Engineer: The target is a DUF3293 domain-containing protein from Actinomycetota, possibly just one domain of it: MASAYGSDEIWEVFDDSIVRIRVAPERWITYGVDPCPYPEPLFGVTGWNPGEERPLDDNERANDRLAERLRAEGIEHVDAVGSAPDHSWSEPGFVLIGTDRATALRLAREFGQLAIHEMTRGRLGVVKTGITTPDAE

The starting binder is a nanobody, numbered sequentially along its chain: QVQLQESGGGLVQAGGSLRLSCAVSGITFSRSTLYWYRQAPGKQRELVAIILRNGDAEYADSAKGRFTISRDNTKNTVYLQMDNLKPEDTAVYYCNALRSGRFYWGQGTQVTVSS

Here is the predicted structure of the unmutated complex.
């Protein structure tokens, strides 16, 4: 994961990823494998590692800010985790329920994210935000 | 049309071995993550093994040391070598592929381990 940031290989990493969704206090499902109780389309958004790896504390604060923003805008959401198929890496975030792609993209861009996930009919799609990694100075 | 076809199941005595195969067509096999799952009667389906497109493999605790997942990208086939089989390994074994955000399932092959 970390070595792919700043290269085109990051898109293959996103394309290979899975999303687990919290559907009850102690129950998680994998989108596309398990039945999902939420109406589609669903959107996965995170504050984690915006375009590059960040310290854990920064990532936790970014997700706290994202959750706070979702509550302030009245956007229904649940906890989610994007990860490698073998769980060798994972990024906590949220699945947005009852909203649209434009809203998810706006929030992702505000949080510096390269992509969101869009979930329909059992497929986890990658939608680019248009943000690029800035050149080093 | 995506197709996953398992083969190699059957009846085997405890302590024996079987090799399962899964032939995949309709997706780019070399860019897919491959899985073996199993489901015993009355139980939930459980993960057995994963093999990534680079060949790295991971196993459920119940499979470690006894089962080996492998892939042959020239034959579009994923394998599960099962050694030292136990009666609790009795299940339908399913091949599964993850490609471009979608999971594809085979029909399953029965493995029965007699004591």

Where does it sit?

Analyst: Its CDR1 and CDR2 loops face the target's acidic Glu12 and Asp16 and a loop carrying Pro85 and Asp86. CDR3 reaches Asp15, Thr30 to Val33, and Arg121 to Leu124. All the structures and effects here are computed predictions of the interface, not measurements.

Engineer: The first round puts methionine in place of Leu52 and lysine in place of Glu58, both in CDR2. What happens?

Analyst: Predicted binding is improved, and both are kept. Met52 rests against the target's Pro85 and Asp86, as leucine does. Lys58 removes a negative charge beside Asp86 and hydrogen-bonds to its backbone. Relieving that repulsion plausibly helps, though the two substitutions aren't tested apart.

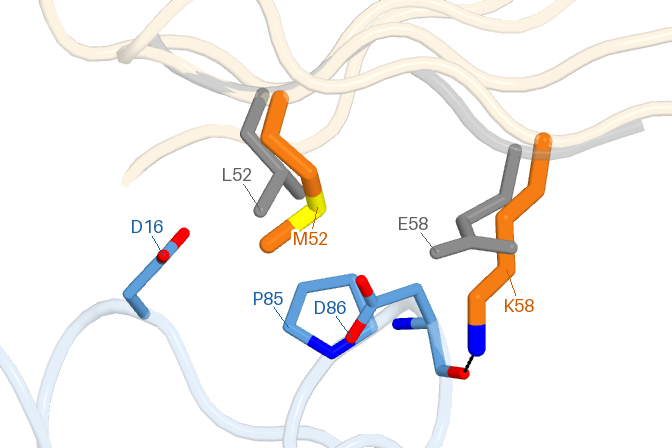
Met52 and Lys58 near target Asp16, Pro85 and Asp86, with old side chains gray, new ones orange and target residues blue. In every panel, a dashed line is a polar contact in that particular model; a bond that most other predictions lack is treated as absent in the text.

Engineer: And tryptophan in place of Phe103, in CDR3?

Analyst: It comes out behind in the prediction, so phenylalanine stays. The larger ring keeps target Gly32 and Val33, trades Thr30 for Ile18, and hydrogen-bonds to Tyr31's backbone. But the binder's Arg53 loses its salt bridge to Glu12, and its Arg102 loses a hydrogen bond to Arg121. The bulk may shift the whole fit.

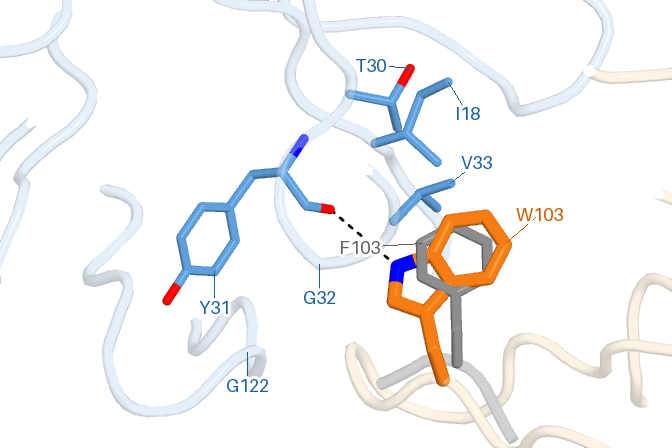
Tryptophan at 103 with target Ile18, Thr30 to Val33, and Gly122.

Engineer: What about lysine in place of Ser100, also in CDR3?

Analyst: This improves predicted binding and carries forward. Either residue hydrogen-bonds through its backbone to target Arg123, so the contacts don't explain the gain. Positive charge may suit the nearby Asp15, though Lys100 shows no salt bridge.

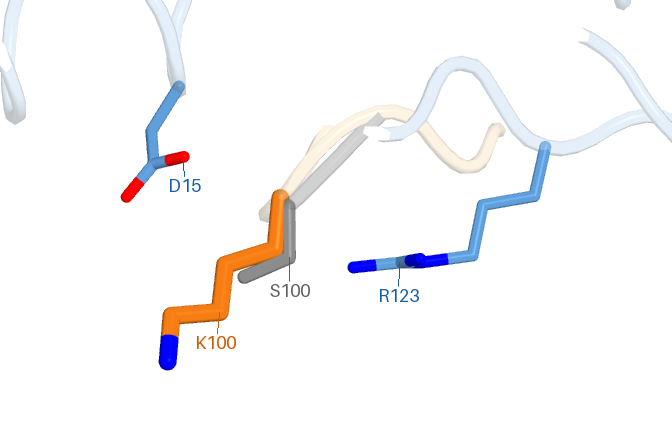
Lysine at 100 with target Asp15 and Arg123.

Engineer: Next, threonine in place of Lys58 and histidine in place of Phe103?

Analyst: The pair comes out ahead in the prediction and joins the best design so far. Lys58, by now salt-bridged to target Asp86, gives way to a threonine that only grazes it. His103 keeps Gly32 and Val33 but drops Thr30, and the binder's Leu98 loosens from Pro85. Those losses don't account for the improvement, but they suggest the salt bridge is dispensable.

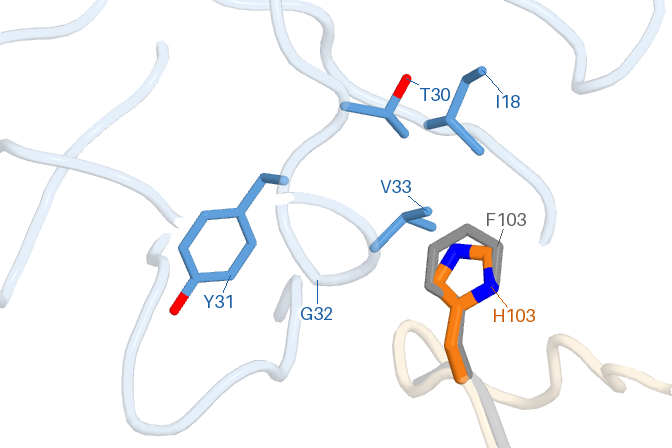
Histidine at 103 with target Ile18 and Thr30 to Val33.

Engineer: How does CDR3 take phenylalanine in place of Gly101 and arginine in place of His103?

Analyst: Predicted binding is sharply reduced, and neither is kept. Gly101 makes a backbone-to-backbone hydrogen bond with target Leu124, while His103 lies against Gly32 and Val33. With both replaced, the nanobody has no reliable modelled position. Either larger side chain could be responsible.

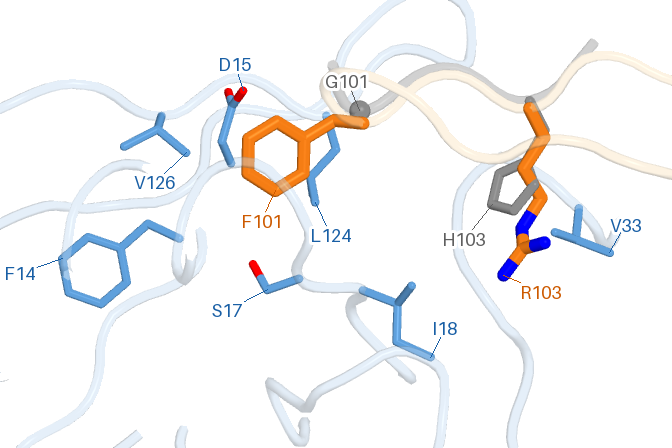
Phe101 and Arg103 with target residues including Asp15, Ile18, Val33 and Leu124.

Engineer: And serine in place of Gly101, alone?

Analyst: It falls far behind in the prediction, with no dependable placement, so glycine stays. That close backbone approach to target Leu124 may leave no room for a side chain, or need a conformation that favors glycine.

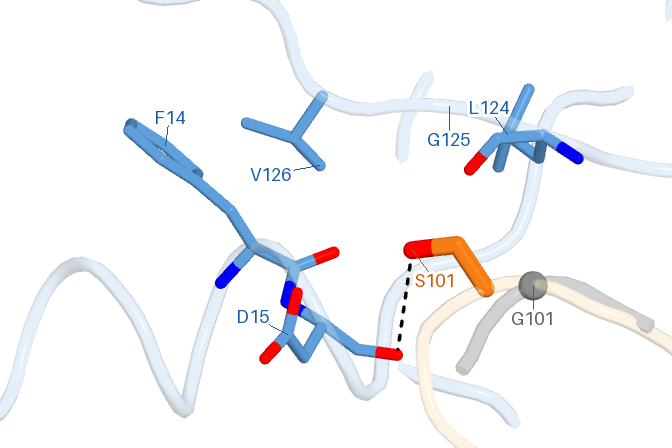
Serine at 101 with target Phe14, Asp15 and Leu124 to Val126.

Engineer: Now aspartate in place of Thr58, asparagine in place of Lys100 and leucine in place of Arg102?

Analyst: Predicted binding is greatly reduced, and all three are dropped. Asn100 preserves the backbone bond to target Arg123. Leu102 lies against Gly122 and Arg123 but loses arginine's hydrogen bond to Arg121's backbone, and Asp58 brings negative charge back near Asp86. The binder gains contacts with Asp16 and Pro85, yet sheds two positive charges, which probably suits this acidic site poorly. No single substitution can be blamed.

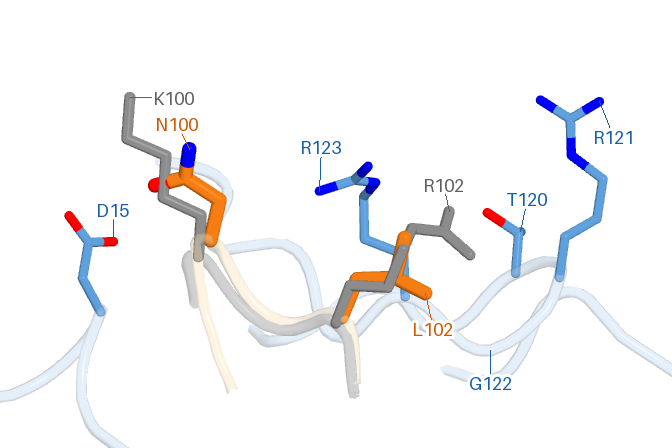
Leu102 and Asn100 with target Asp15 and Thr120 to Arg123.

Engineer: What of serine in place of Gly101 with tyrosine in place of His103?

Analyst: Together they come out far behind in the prediction and are set aside. The docking is too uncertain to read contacts at target Leu124 or Val33. Serine alone has this effect, so little is learned about tyrosine.

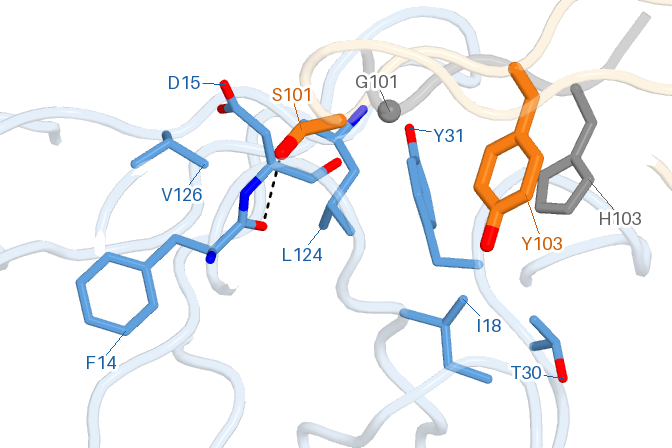
Ser101 and Tyr103 with target residues including Ile18, Thr30, Tyr31 and Leu124.

Engineer: Then lysine in place of Arg31 in CDR1, with lysine in place of Arg53 and serine in place of Asp56 in CDR2?

Analyst: Predicted binding is improved, making this the best design so far. Lys53 retains the salt bridges to target Glu12 and Asp16, which Lys31 only brushes, as Arg31 does by this stage. Ser56 lightly meets Asp86, where aspartate has no steady contact. Removing an acid there may help, but the credit belongs to the three together.

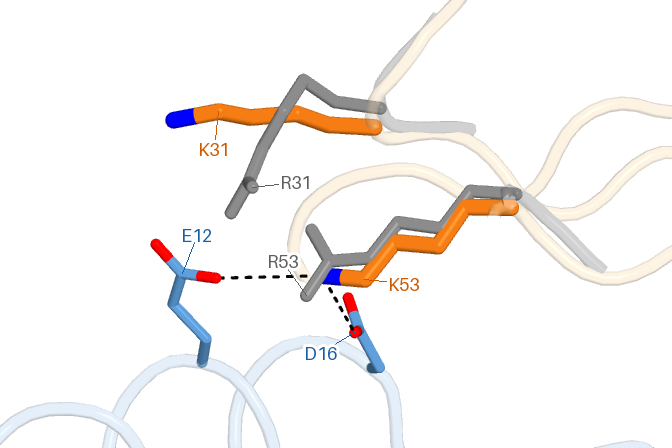
Lys53 and Lys31 with target Glu12 and Asp16.

Engineer: How about serine in place of Thr33, in CDR1?

Analyst: That reduces predicted binding, so threonine remains. Both touch target Pro85, but serine lacks threonine's methyl group and probably covers the proline ring less well.

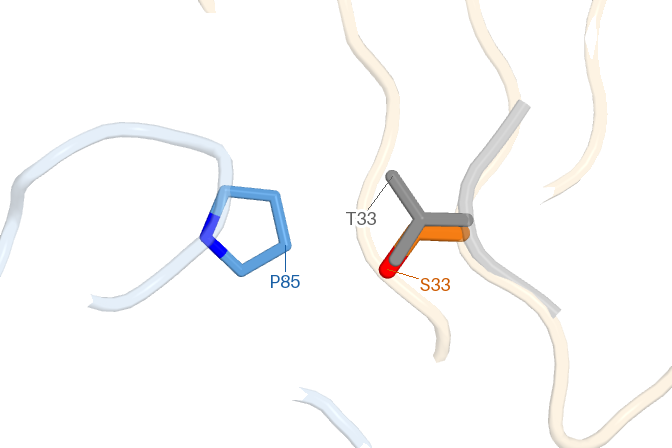
Serine at 33 with target Pro85.

Engineer: And alanine in place of Gly101?

Analyst: Predicted binding is heavily reduced, and glycine is retained. One added methyl leaves the complex without a trustworthy arrangement, supporting the idea that the approach to target Leu124 needs glycine.

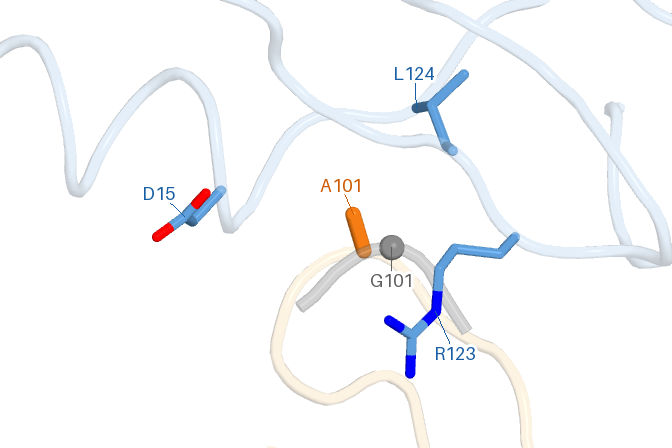
Alanine at 101 with target Asp15, Arg123 and Leu124.

Engineer: What comes of lysine in place of Thr33, with alanine in place of Ile50 in CDR2?

Analyst: The design lands far behind in the prediction and is discarded. Thr33 sits against target Pro85, and Ile50 skims Pro85 and Asp86, but the variant can't be placed with confidence. A long, charged chain may fit poorly against proline, though alanine could contribute too.

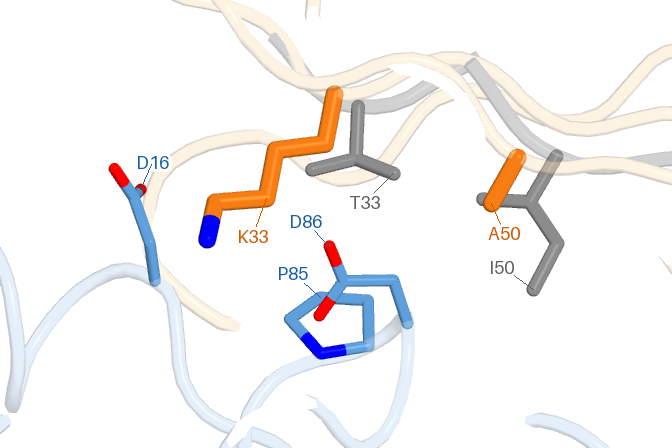
Lys33 and Ala50 with target Asp16, Pro85 and Asp86.

Engineer: And arginine in place of Thr33, asparagine in place of Ser56 and lysine in place of Arg102?

Analyst: Predicted binding is much reduced, and none carries forward. No reliable arrangement emerges, so the original contacts with target Pro85, Asp86, Arg121 and Arg123 can't be followed. Crowding at binder position 33 is again possible, but isn't isolated.

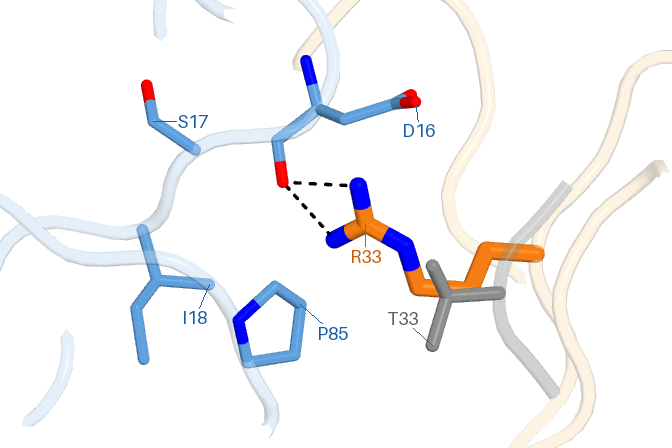
Arginine at 33 with target Asp16, Ser17, Ile18 and Pro85.

Engineer: What about leucine in place of Ile50, valine in place of Thr58 and, in CDR3, asparagine in place of Leu98?

Analyst: They come out far behind in the prediction and are left out. Leu50 and Val58 sit more firmly against target Pro85 and Asp86 respectively, and the binder's Ser56 gains a hydrogen bond to Asp86. Asn98 keeps leucine's faint contacts with Ser17 and Ile18 but loses Asp16 and Pro85. Losing nonpolar bulk there may cost something, though the contacts don't explain so large a drop.

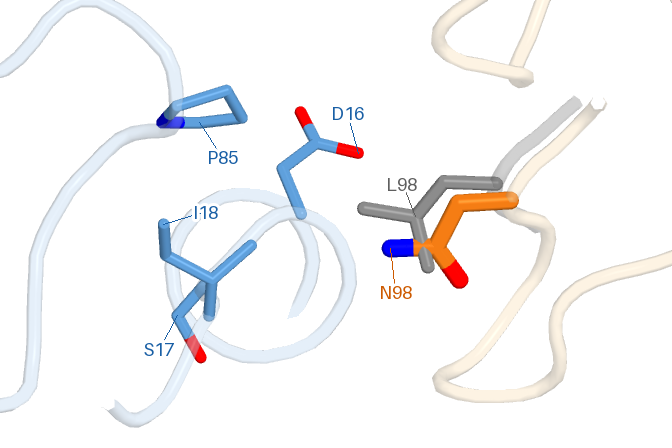
Asparagine at 98 with target Asp16, Ser17, Ile18 and Pro85.

Engineer: Next, isoleucine in place of Thr33 and leucine in place of Met52?

Analyst: Predicted binding is reduced, so the best design so far stands. Ile33 keeps target Pro85 and adds Asp16, setting a nonpolar group beside a charge. Leu52 keeps Pro85 but loses Asp86. Either could be the cost.

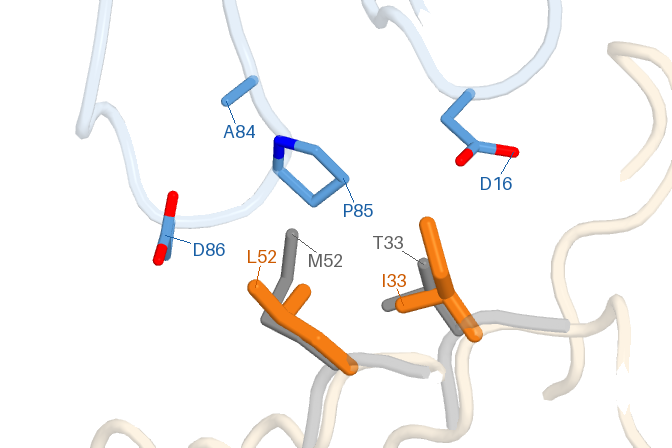
Leu52 and Ile33 with target Asp16 and Ala84 to Asp86.

Engineer: And lysine in place of Met52?

Analyst: It comes out far behind in the prediction, and methionine stays. Lys52 forms a salt bridge with target Asp86, and the binder's Ile50 moves closer to that residue, but methionine's contact with Pro85 is lost. Covering the proline appears to matter more than pairing the charge.

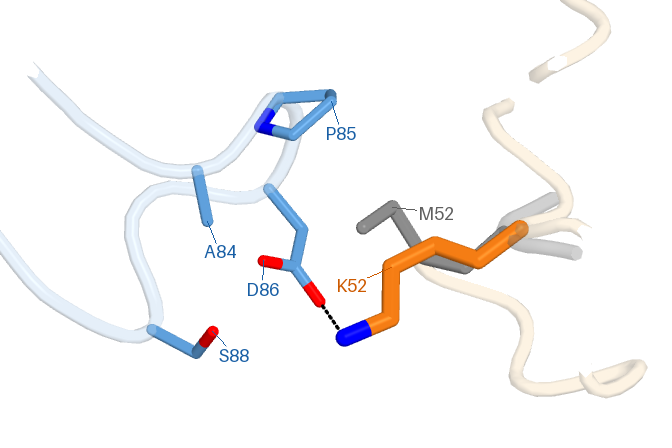
Lysine at 52 with target Ala84, Pro85, Asp86 and Ser88.

Engineer: Which design is best overall?

Analyst: The one from the ninth round, carrying Lys31, Met52, Lys53, Ser56, Thr58, Lys100 and His103. Its predicted binding is greatly improved over the start, and its interface is modelled with confidence: QVQLQESGGGLVQAGGSLRLSCAVSGITFSKSTLYWYRQAPGKQRELVAIIMKNGSATYADSAKGRFTISRDNTKNTVYLQMDNLKPEDTAVYYCNALRKGRHYWGQGTQVTVSS

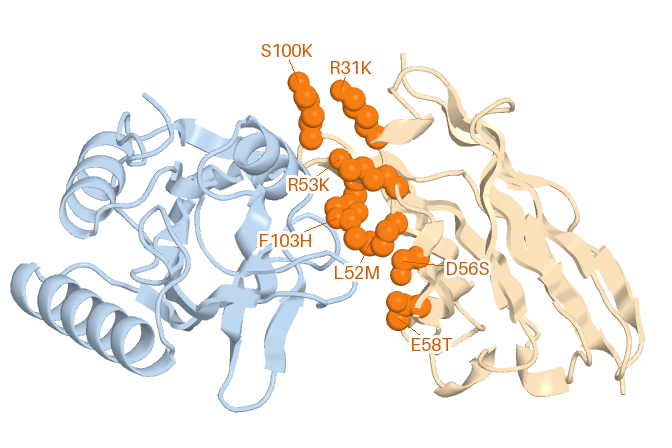
The whole final complex, with the target pale blue, the binder pale orange and side chains that differ from the start as orange spheres.

Engineer: So what does this target want from a binder?

Analyst: In CDR3, the predictions favor Gly101 for backbone pairing with target Leu124, flanked by Lys100 and Arg102 bonding to Arg123 and Arg121. They favor a modest ring, such as His103, against target Gly32 and Val33, where the framework's Arg45 also hydrogen-bonds to Val33's backbone. Target Pro85 is best covered by Thr33 and the flexible, nonpolar Met52, while Glu12 and Asp16 suit a positive residue at binder position 53.

They disfavor any side chain tried at 101, tryptophan at 103, serine at 33 and lysine at 52. Less certainly, since those substitutions come in groups, they disfavor larger residues at 33 and acidic ones near the target's Asp86.